The binder covers a largely hydrophobic face of the β-sheet of an AsnC family protein from Actinomycetes, together with the neighbouring loops and the C-terminal tail. It is a 72-residue minibinder built from helices and strands. All structures and changes in binding described here are computed predictions rather than experimental observations.

Target sequence: MALASPGPIRIAKGAAAESHNPNSHYPNSRYPNRSVRCHVVVQAYILIQTEVGKAASVAEAIAGIAGVVLAEDVTGPYDVIARVEANTVDELGKLVIAKIQDVPGITRTLTCTVVHV

Starting binder sequence: SILEFMFRYAYPKLPPEQRAPLERMRANPERVHERLFEEDDRVTAIFVLDDPDLPEPIPMAFYFPAAALRAQ

Structure prediction before any mutation:
């Protein structure tokens, strides 16, 4: 049961979700976007191995794909980590992940679904 | 360890069909790679079980309040 973080623990760019909506008058007393909005957004992390020296260019290319919220080059057993979102699981696989896999310099991908707890 | 914390915190909250990856990871903790991403008051914990006897790695990620990690 000895756990050590085998890679770095930080992504430099995680500030996509700023504190938001000054017109949200009572942030804790109501959840207007919780009841009414489509709250089913499928999220995943894509763990990416690249050719040597390609992590930064792959991360930049992936960041431009629709559905990609975040893409950063990292250290460890993978070279790039991307956070992706889509409206359905099928859309995630067919439109977002497939476009990621077409980026030059990628050697392997591993899709990791996100569980909210 | 973060994996041990996730087993105490997240495992009881998972539907039964989502528990097997974490059970496998607990059984093979030395083969589990973990990464944490902290944004504002949230943590994402990513686990990958890399077992050479499996055809591919087993991944699982959790998104939870940072306060839950500190409340140990």
């Amino acid at each position: 049961m000895a756990l050590a973080s085998p890679g770095p623990i930080r992504i430099a760019k995680g500030a996509a979700a700023e504190s938001h909506n000054p017109n949200s008058h009572y942030p804790n007393s109501r959840y207007p976007n919780r009841s009414v909005r489509c709250h089913v957004v499928v999220q995943a992390y894509i763990l990416i191995q690249t050719e040597v020296g390609k992590a930064a260019s792959v991360a930049e290319a992936i960041a431009g794909i629709a559905g990609v919220v975040l893409a950063e080059d990292v250290t460890g057993p993978y070279d790039v980590i991307a956070r992706v979102e889509a409206n359905t699981v099928d859309e995630l696989g067919k439109l977002v992940i497939a476009k990621i896999q077409d980026v030059p310099g990628i050697t392997r991908t591993l899709t990791c679904t996100v569980v909210h707890v | 360890s973060i994996l041990e914390f996730m087993f105490r915190y997240a495992y009881p909250k998972l539907p039964p069909e989502q528990r097997a990856p974490l059970e496998r990871m607990r059984a093979n903790p030395e083969r589990v790679h973990e990464r944490l991403f902290e944004e504002d008051d949230r943590v994402t914990a990513i686990f990958v079980l890399d077992d050479p006897d499996l055809p591919e790695p087993i991944p699982m990620a959790f998104y939870f309040p940072a306060a839950a990690l500190r409340a140990q």

Initially, the binder's first two strands lie against target Ile11, Tyr45, Pro77 and Ile81. Its third strand pairs with the backbone of the target's tail, and its first helix covers the terminal Val117. Each trial is compared with the parent sequence, the best design up to that point.

In trial 1, E39D is predicted to be neutral. Binder Glu39, in the first strand, only grazes target Leu70 and Arg83, and the shorter aspartate finds no lasting partner, so there appears to be little to lose. The parent sequence is retained.

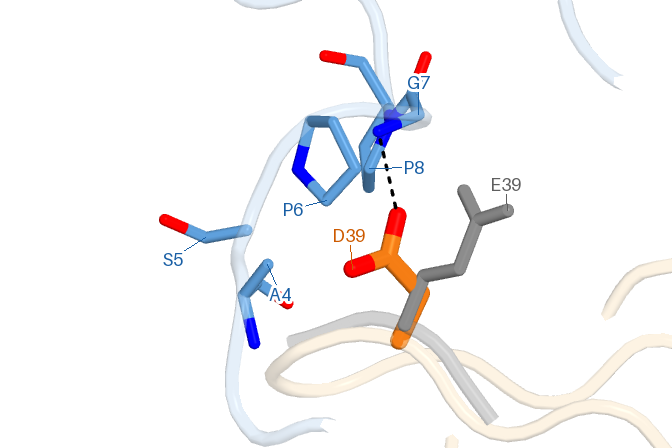
E39D near target Ala4 to Pro8, with the old binder overlaid on the new pose, the old side chain gray, the new one orange and target residues blue. Only one of the repeated predictions is pictured each time, with dashes for its possible hydrogen bonds; the text counts only contacts that most of the models share.

Trial 2, L3W, lowers predicted affinity and is discarded. Neither side chain at this first-helix position engages the target consistently, and binder Thr44 even gains a hydrogen bond to target Tyr45. The contacts do not explain the decrease.

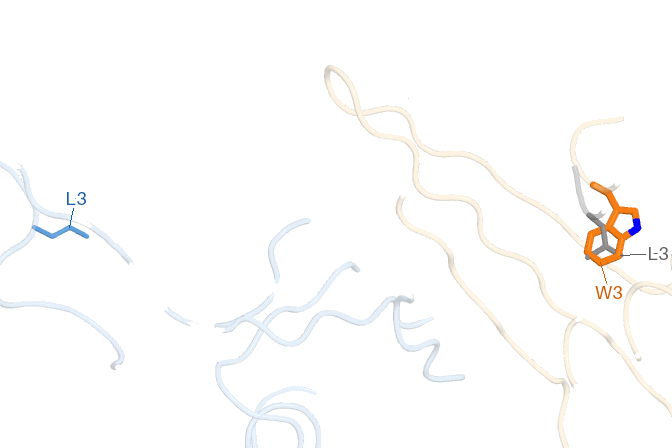
Binder mutation L3W beside the target's own Leu3.

In trial 3, E34G+Y63E is predicted to strengthen binding and becomes the parent sequence. Binder Glu63, in the third strand, preserves the tyrosine's backbone hydrogen bonds to target Val115 and Val117 and its contact with His116. It adds a salt bridge to target Arg83 and a hydrogen bond to His116. Binder position 34, in the first strand, is marginal to the interface before and after. The new polar contacts are a plausible cause, although the mutations are not tested separately.

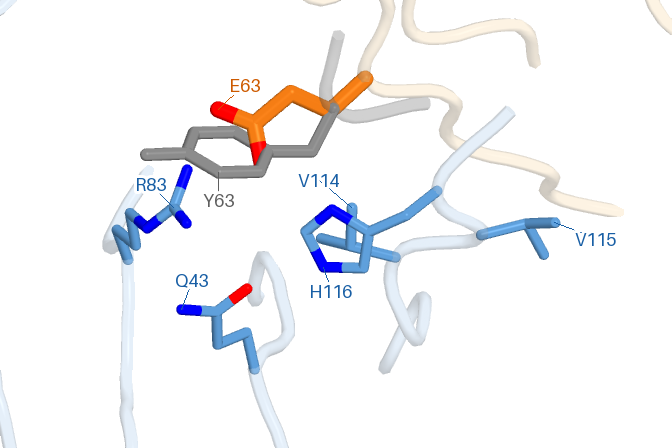
Y63E among target Gln43, Arg83, Val114, Val115 and His116.

With R35W in trial 4, predicted affinity increases, and the mutation is kept. Binder Arg35, in the first strand, rests against target Ile9, Val74 and Ile81 and hydrogen-bonds to the Thr75 backbone. Tryptophan retains that bond while contacting target Leu47, Val74, Pro77, Tyr78 and Ile81. The indole probably suits this hydrophobic patch because it combines a broad nonpolar surface with a hydrogen-bond donor.

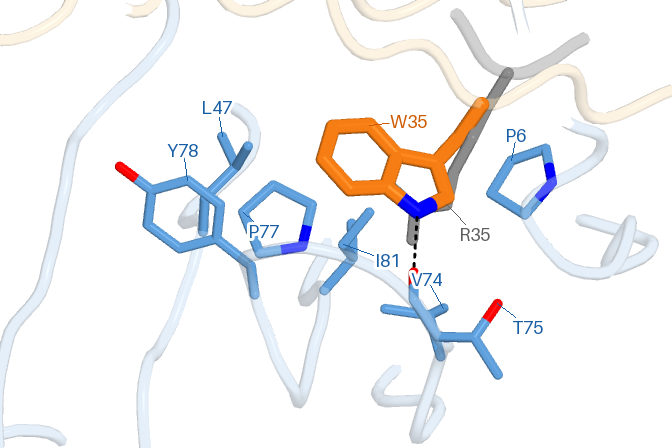
R35W with target Leu47, Val74, Thr75, Pro77, Tyr78 and Ile81.

Trial 5 introduces L36H, which is predicted to be beneficial and is carried forward. In the binder's first strand, Leu36 brushes target Ile9, whereas histidine has no persistent partner. Neighbouring binder Phe37 exchanges target Ile81 for Tyr45, and binder Phe62 loses target Val117. These changes offer no clear explanation, and the effect may be indirect.

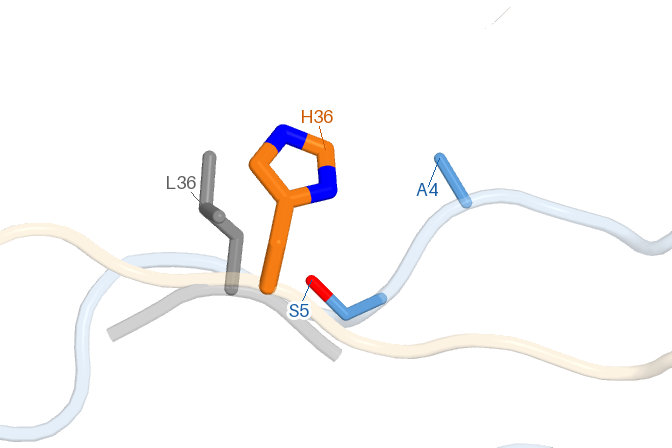
L36H near target Ala4 and Ser5.

E63A, in trial 6, is predicted to weaken binding and is rejected. Alanine maintains the backbone pairing with the target's tail but cannot form the salt bridge to target Arg83 or the hydrogen bond to His116. This single mutation supports the inference that the carboxylate contributes beyond strand pairing.

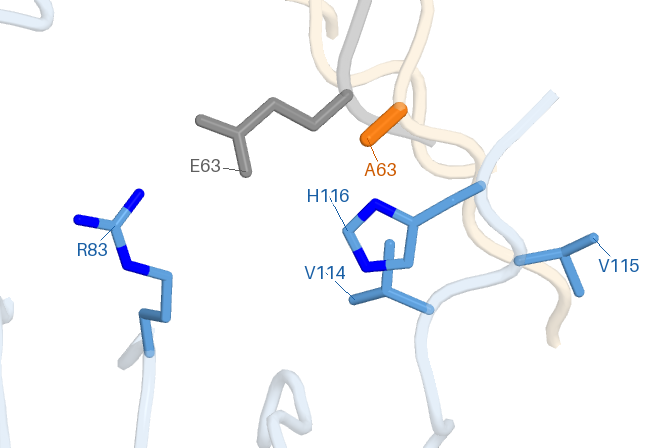
E63A with target Arg83, Val114, Val115 and His116.

In trial 7, P57L causes a large decrease in predicted affinity and is dropped. Binder Pro57 lies in the loop before the third strand, against target Leu110. Leucine also reaches target Tyr78, but the binder shifts and its Val48 loses Leu110. Proline's restricted backbone may hold the loop in a shape that supports the surrounding packing.

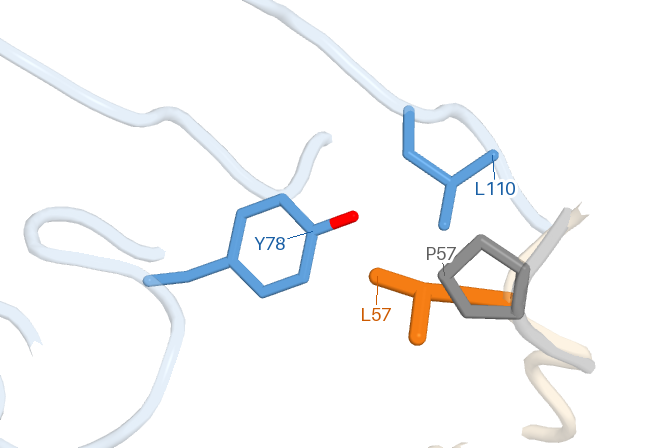
P57L beside target Tyr78 and Leu110, with the old binder overlaid on the new pose.

Trial 8 combines H36L+I46L and leaves predicted affinity about the same, so the parent sequence stands. Binder Leu46, in the second strand, contacts target Tyr45, Leu47 and Ile81 just as isoleucine does, and the restored Leu36 meets target Ile11. The pose moves, giving binder Phe37 additional packing but costing Glu63 its hydrogen bond to target His116. Leucine seems tolerated at position 46, although opposing effects could cancel.

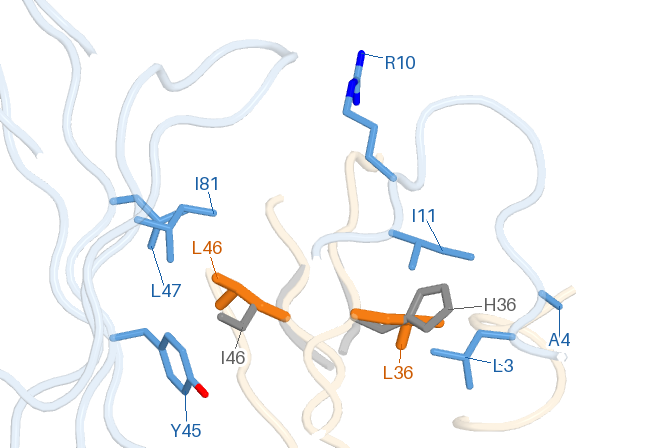
H36L+I46L with target Ile11, Tyr45, Leu47 and Ile81, the old binder superimposed.

A10Y+H36L, in trial 9, is predicted to be strongly deleterious and is not kept. Binder Tyr10, in the first helix, extends alanine's contact with target Val117 to Val115, while Leu36 forms backbone hydrogen bonds with target Arg10 and Ala12. However, the binder moves, and target Val117 loses its hydrogen bonds to binder Tyr9 and Glu63 and its packing with Phe64. Crowding at the target's terminus may outweigh the new contacts, though neither mutation is isolated here.

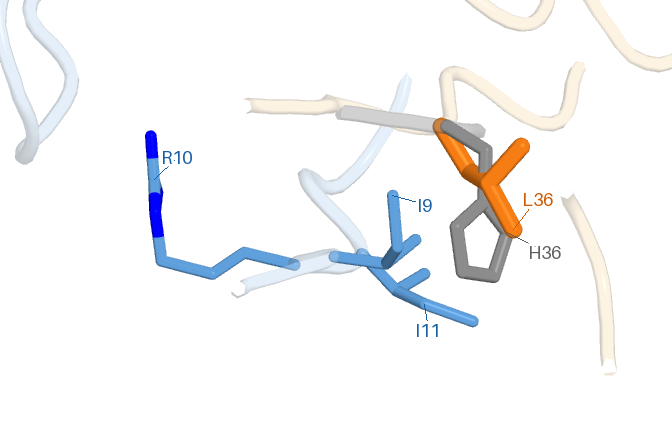
H36L beside target Ile9, Arg10 and Ile11, the old binder superimposed.

Trial 10 applies E39D to the current parent sequence, with no appreciable change in predicted affinity, and it is not adopted. Binder Glu39 has no stable partner, whereas aspartate hydrogen-bonds to the backbone of target Lys13 in a shifted pose. Such a peripheral bond may gain little over hydration.

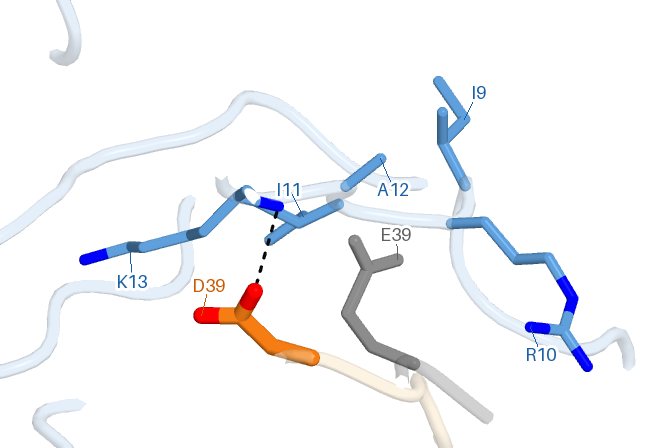
E39D alongside target Ile9 to Lys13.

In trial 11, A20R is predicted to be neutral, leaving the parent sequence in place. Neither residue at this second-helix position makes sustained contact with the target, which probably explains the tolerance, although the pose shifts and binder Val48 leaves target Leu110.

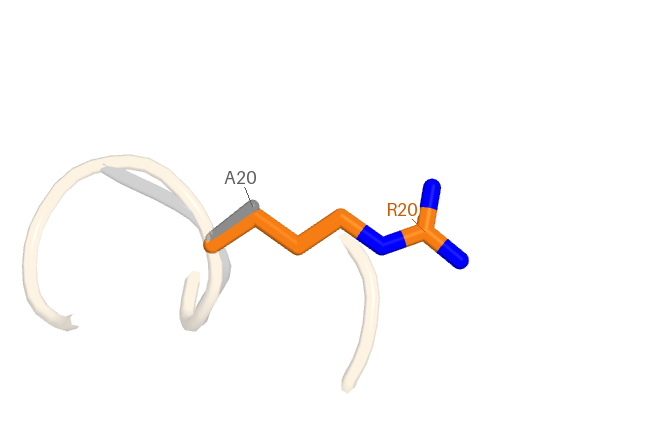
A20R with the old binder superimposed and no target residue near enough to draw.

Predicted affinity decreases with S1D+H36L in trial 12, and both mutations are discarded. The binder's N-terminal Ser1 skims target Met1, a contact aspartate lacks. Binder Leu36 gains backbone pairing with target Arg10 and packing against Ile11, while binder Phe37 moves from target Tyr45 to Ile81. This reverses the exchange in trial 5, consistent with a preference for histidine, although S1D may contribute.

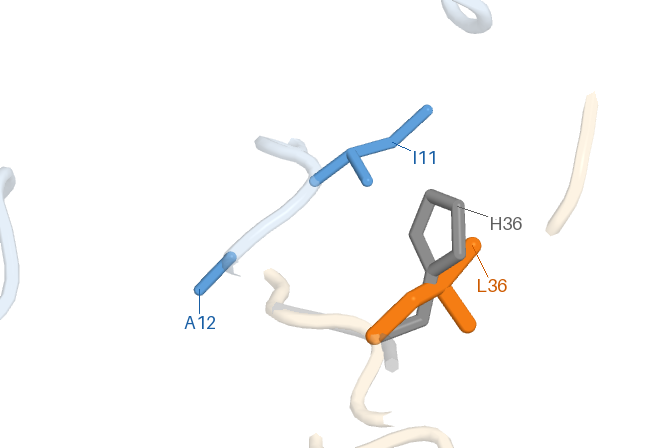
H36L near target Ile11 and Ala12, the old binder superimposed.

Trial 13, I46F, is predicted to weaken binding greatly and is rejected. Phenylalanine touches the same target residues as isoleucine, Tyr45, Leu47 and Ile81, but the binder is displaced. Its Trp35 loses both target Val74 and the hydrogen bond to Thr75. The ring appears too bulky for a patch shared with the tryptophan.

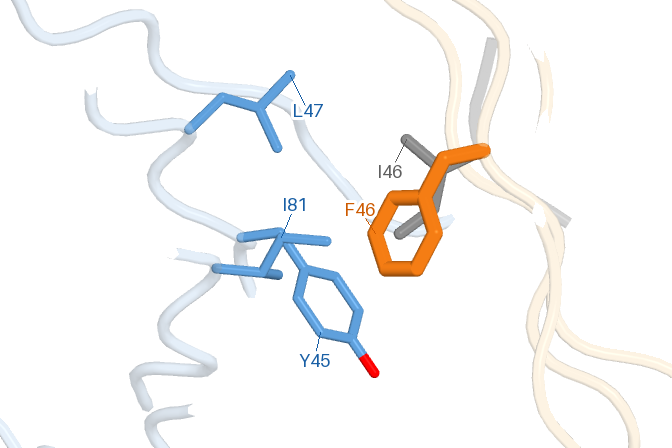
I46F against target Tyr45, Leu47 and Ile81.

In trial 14, P57V is predicted to be deleterious and is set aside. Valine keeps the contact with target Leu110, but as with leucine, the pose shifts and binder Val48 separates from Leu110. Both replacements suggest that hydrophobicity cannot substitute for proline's geometry.

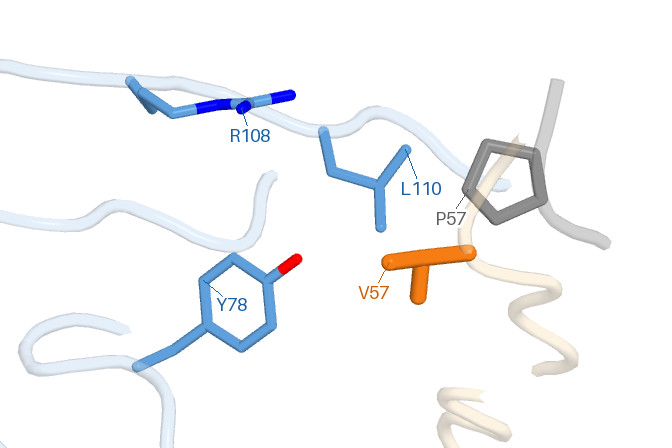
P57V with target Tyr78, Arg108 and Leu110.

M6F+E39Y decreases predicted affinity in trial 15 and is not retained. In the binder's first helix, Phe6 loses methionine's glancing contact with target Val117, while binder Tyr39 merely brushes target Ser24 and Leu70. The shifted binder gains packing elsewhere but loses the hydrogen bond from its Tyr9 to target Val117 and the contact of its Val48 with target Leu110. Either mutation could be responsible.

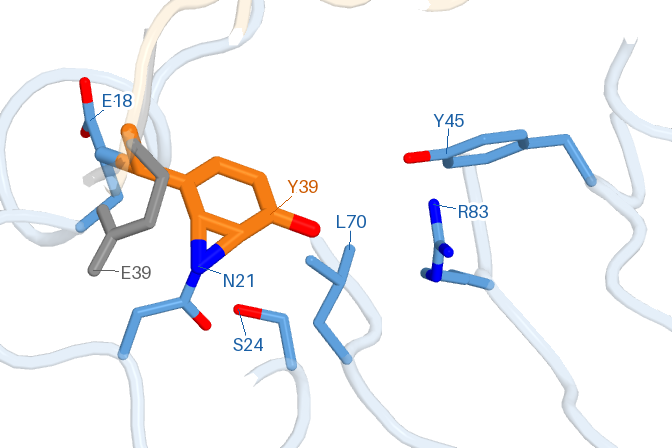
E39Y near target Ser24, Tyr45, Leu70 and Arg83, the old binder superimposed.

In trial 16, F62A+E63I is predicted to weaken binding and is dropped. In the binder's third strand, Ala62 gives up most of phenylalanine's packing against target Val115. Binder Ile63 keeps the backbone pairing and reaches target Val114 but forfeits the polar bonds to Arg83 and His116. Both losses plausibly matter.

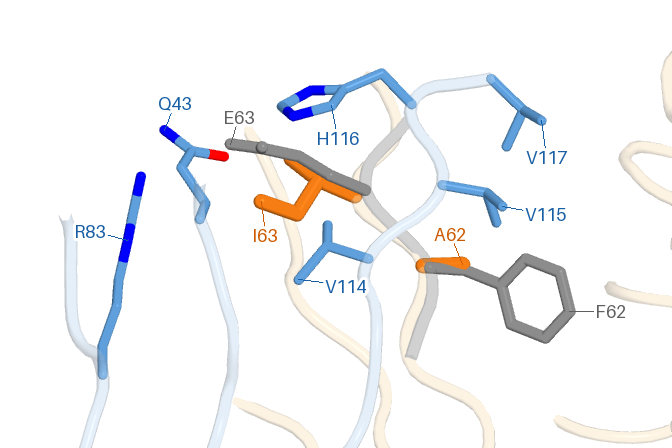
F62A+E63I with target Gln43, Arg83 and Val114 to Val117.

Trial 17, E63T, also reduces predicted affinity, so the parent sequence is unchanged. Threonine contacts target Val114 and preserves strand pairing, but loses glutamate's side-chain bonds. Binder Glu39 takes up a salt bridge with target Arg83, while binder Tyr9 loses its hydrogen bond to target Val117. Pairing the arginine from elsewhere apparently does not compensate.

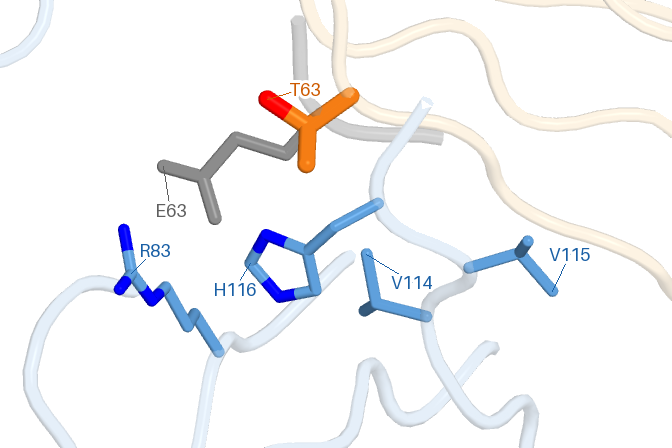
E63T beside target Arg83, Val114, Val115 and His116.

With A10Q+E39Y in trial 18, predicted affinity decreases sharply, and the pair is rejected. Binder Gln10 still contacts target Val117, but neighbouring binder Tyr9 loses both its packing and its hydrogen bond there. Binder Tyr39 only grazes target Asn23 and Asn28. As in trial 9, a larger residue at position 10 may disturb the fit around the terminus, though the accompanying mutation prevents firm attribution.

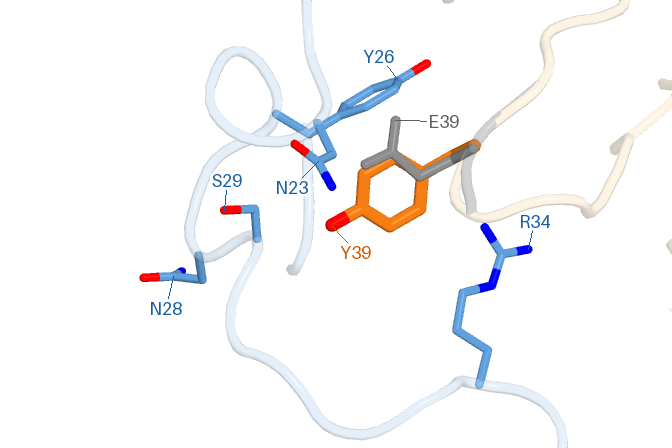
E39Y near target Asn23, Tyr26 and Asn28, the old binder superimposed.

The best design is that of trial 5, which carries E34G+R35W+L36H+Y63E. It has a confidently modelled interface and is predicted to bind far more strongly than the starting design.

Final binder sequence: SILEFMFRYAYPKLPPEQRAPLERMRANPERVHGWHFEEDDRVTAIFVLDDPDLPEPIPMAFEFPAAALRAQ

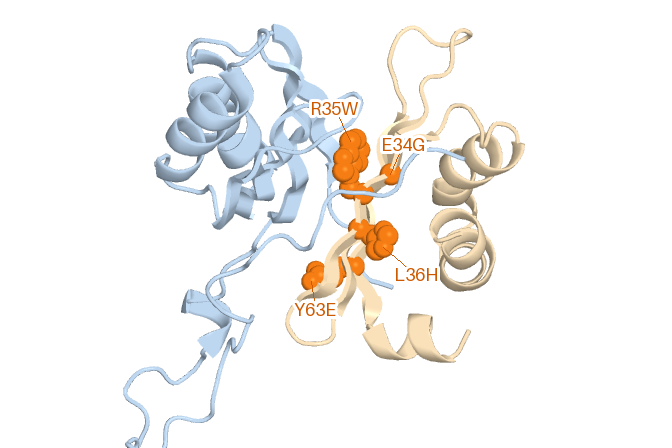
The final complex, with the target pale blue, the binder pale orange and side chains that differ from the start as orange spheres.

For this target, the predictions favor a binder that covers the hydrophobic sheet while pairing with the tail. On the sheet and its adjoining loop, they favor tryptophan at binder position 35, against target Val74, Pro77, Tyr78 and Ile81, and a medium-sized aliphatic residue at position 46, against target Tyr45, Leu47 and Ile81. Proline is preferred at binder position 57, beside target Leu110, and histidine at 36, for reasons that remain unclear.

Along the tail, the predictions favor backbone pairing reinforced by glutamate at binder position 63, which engages target Arg83 and His116. Paired mutations suggest, less firmly, keeping binder Phe62 against target Val115 and a small residue at binder position 10, so that Tyr9 can hold target Val117. They argue against a bulky ring at binder position 46, an uncharged residue at 63, replacement of Pro57, and peripheral contacts gained at the expense of the central interface.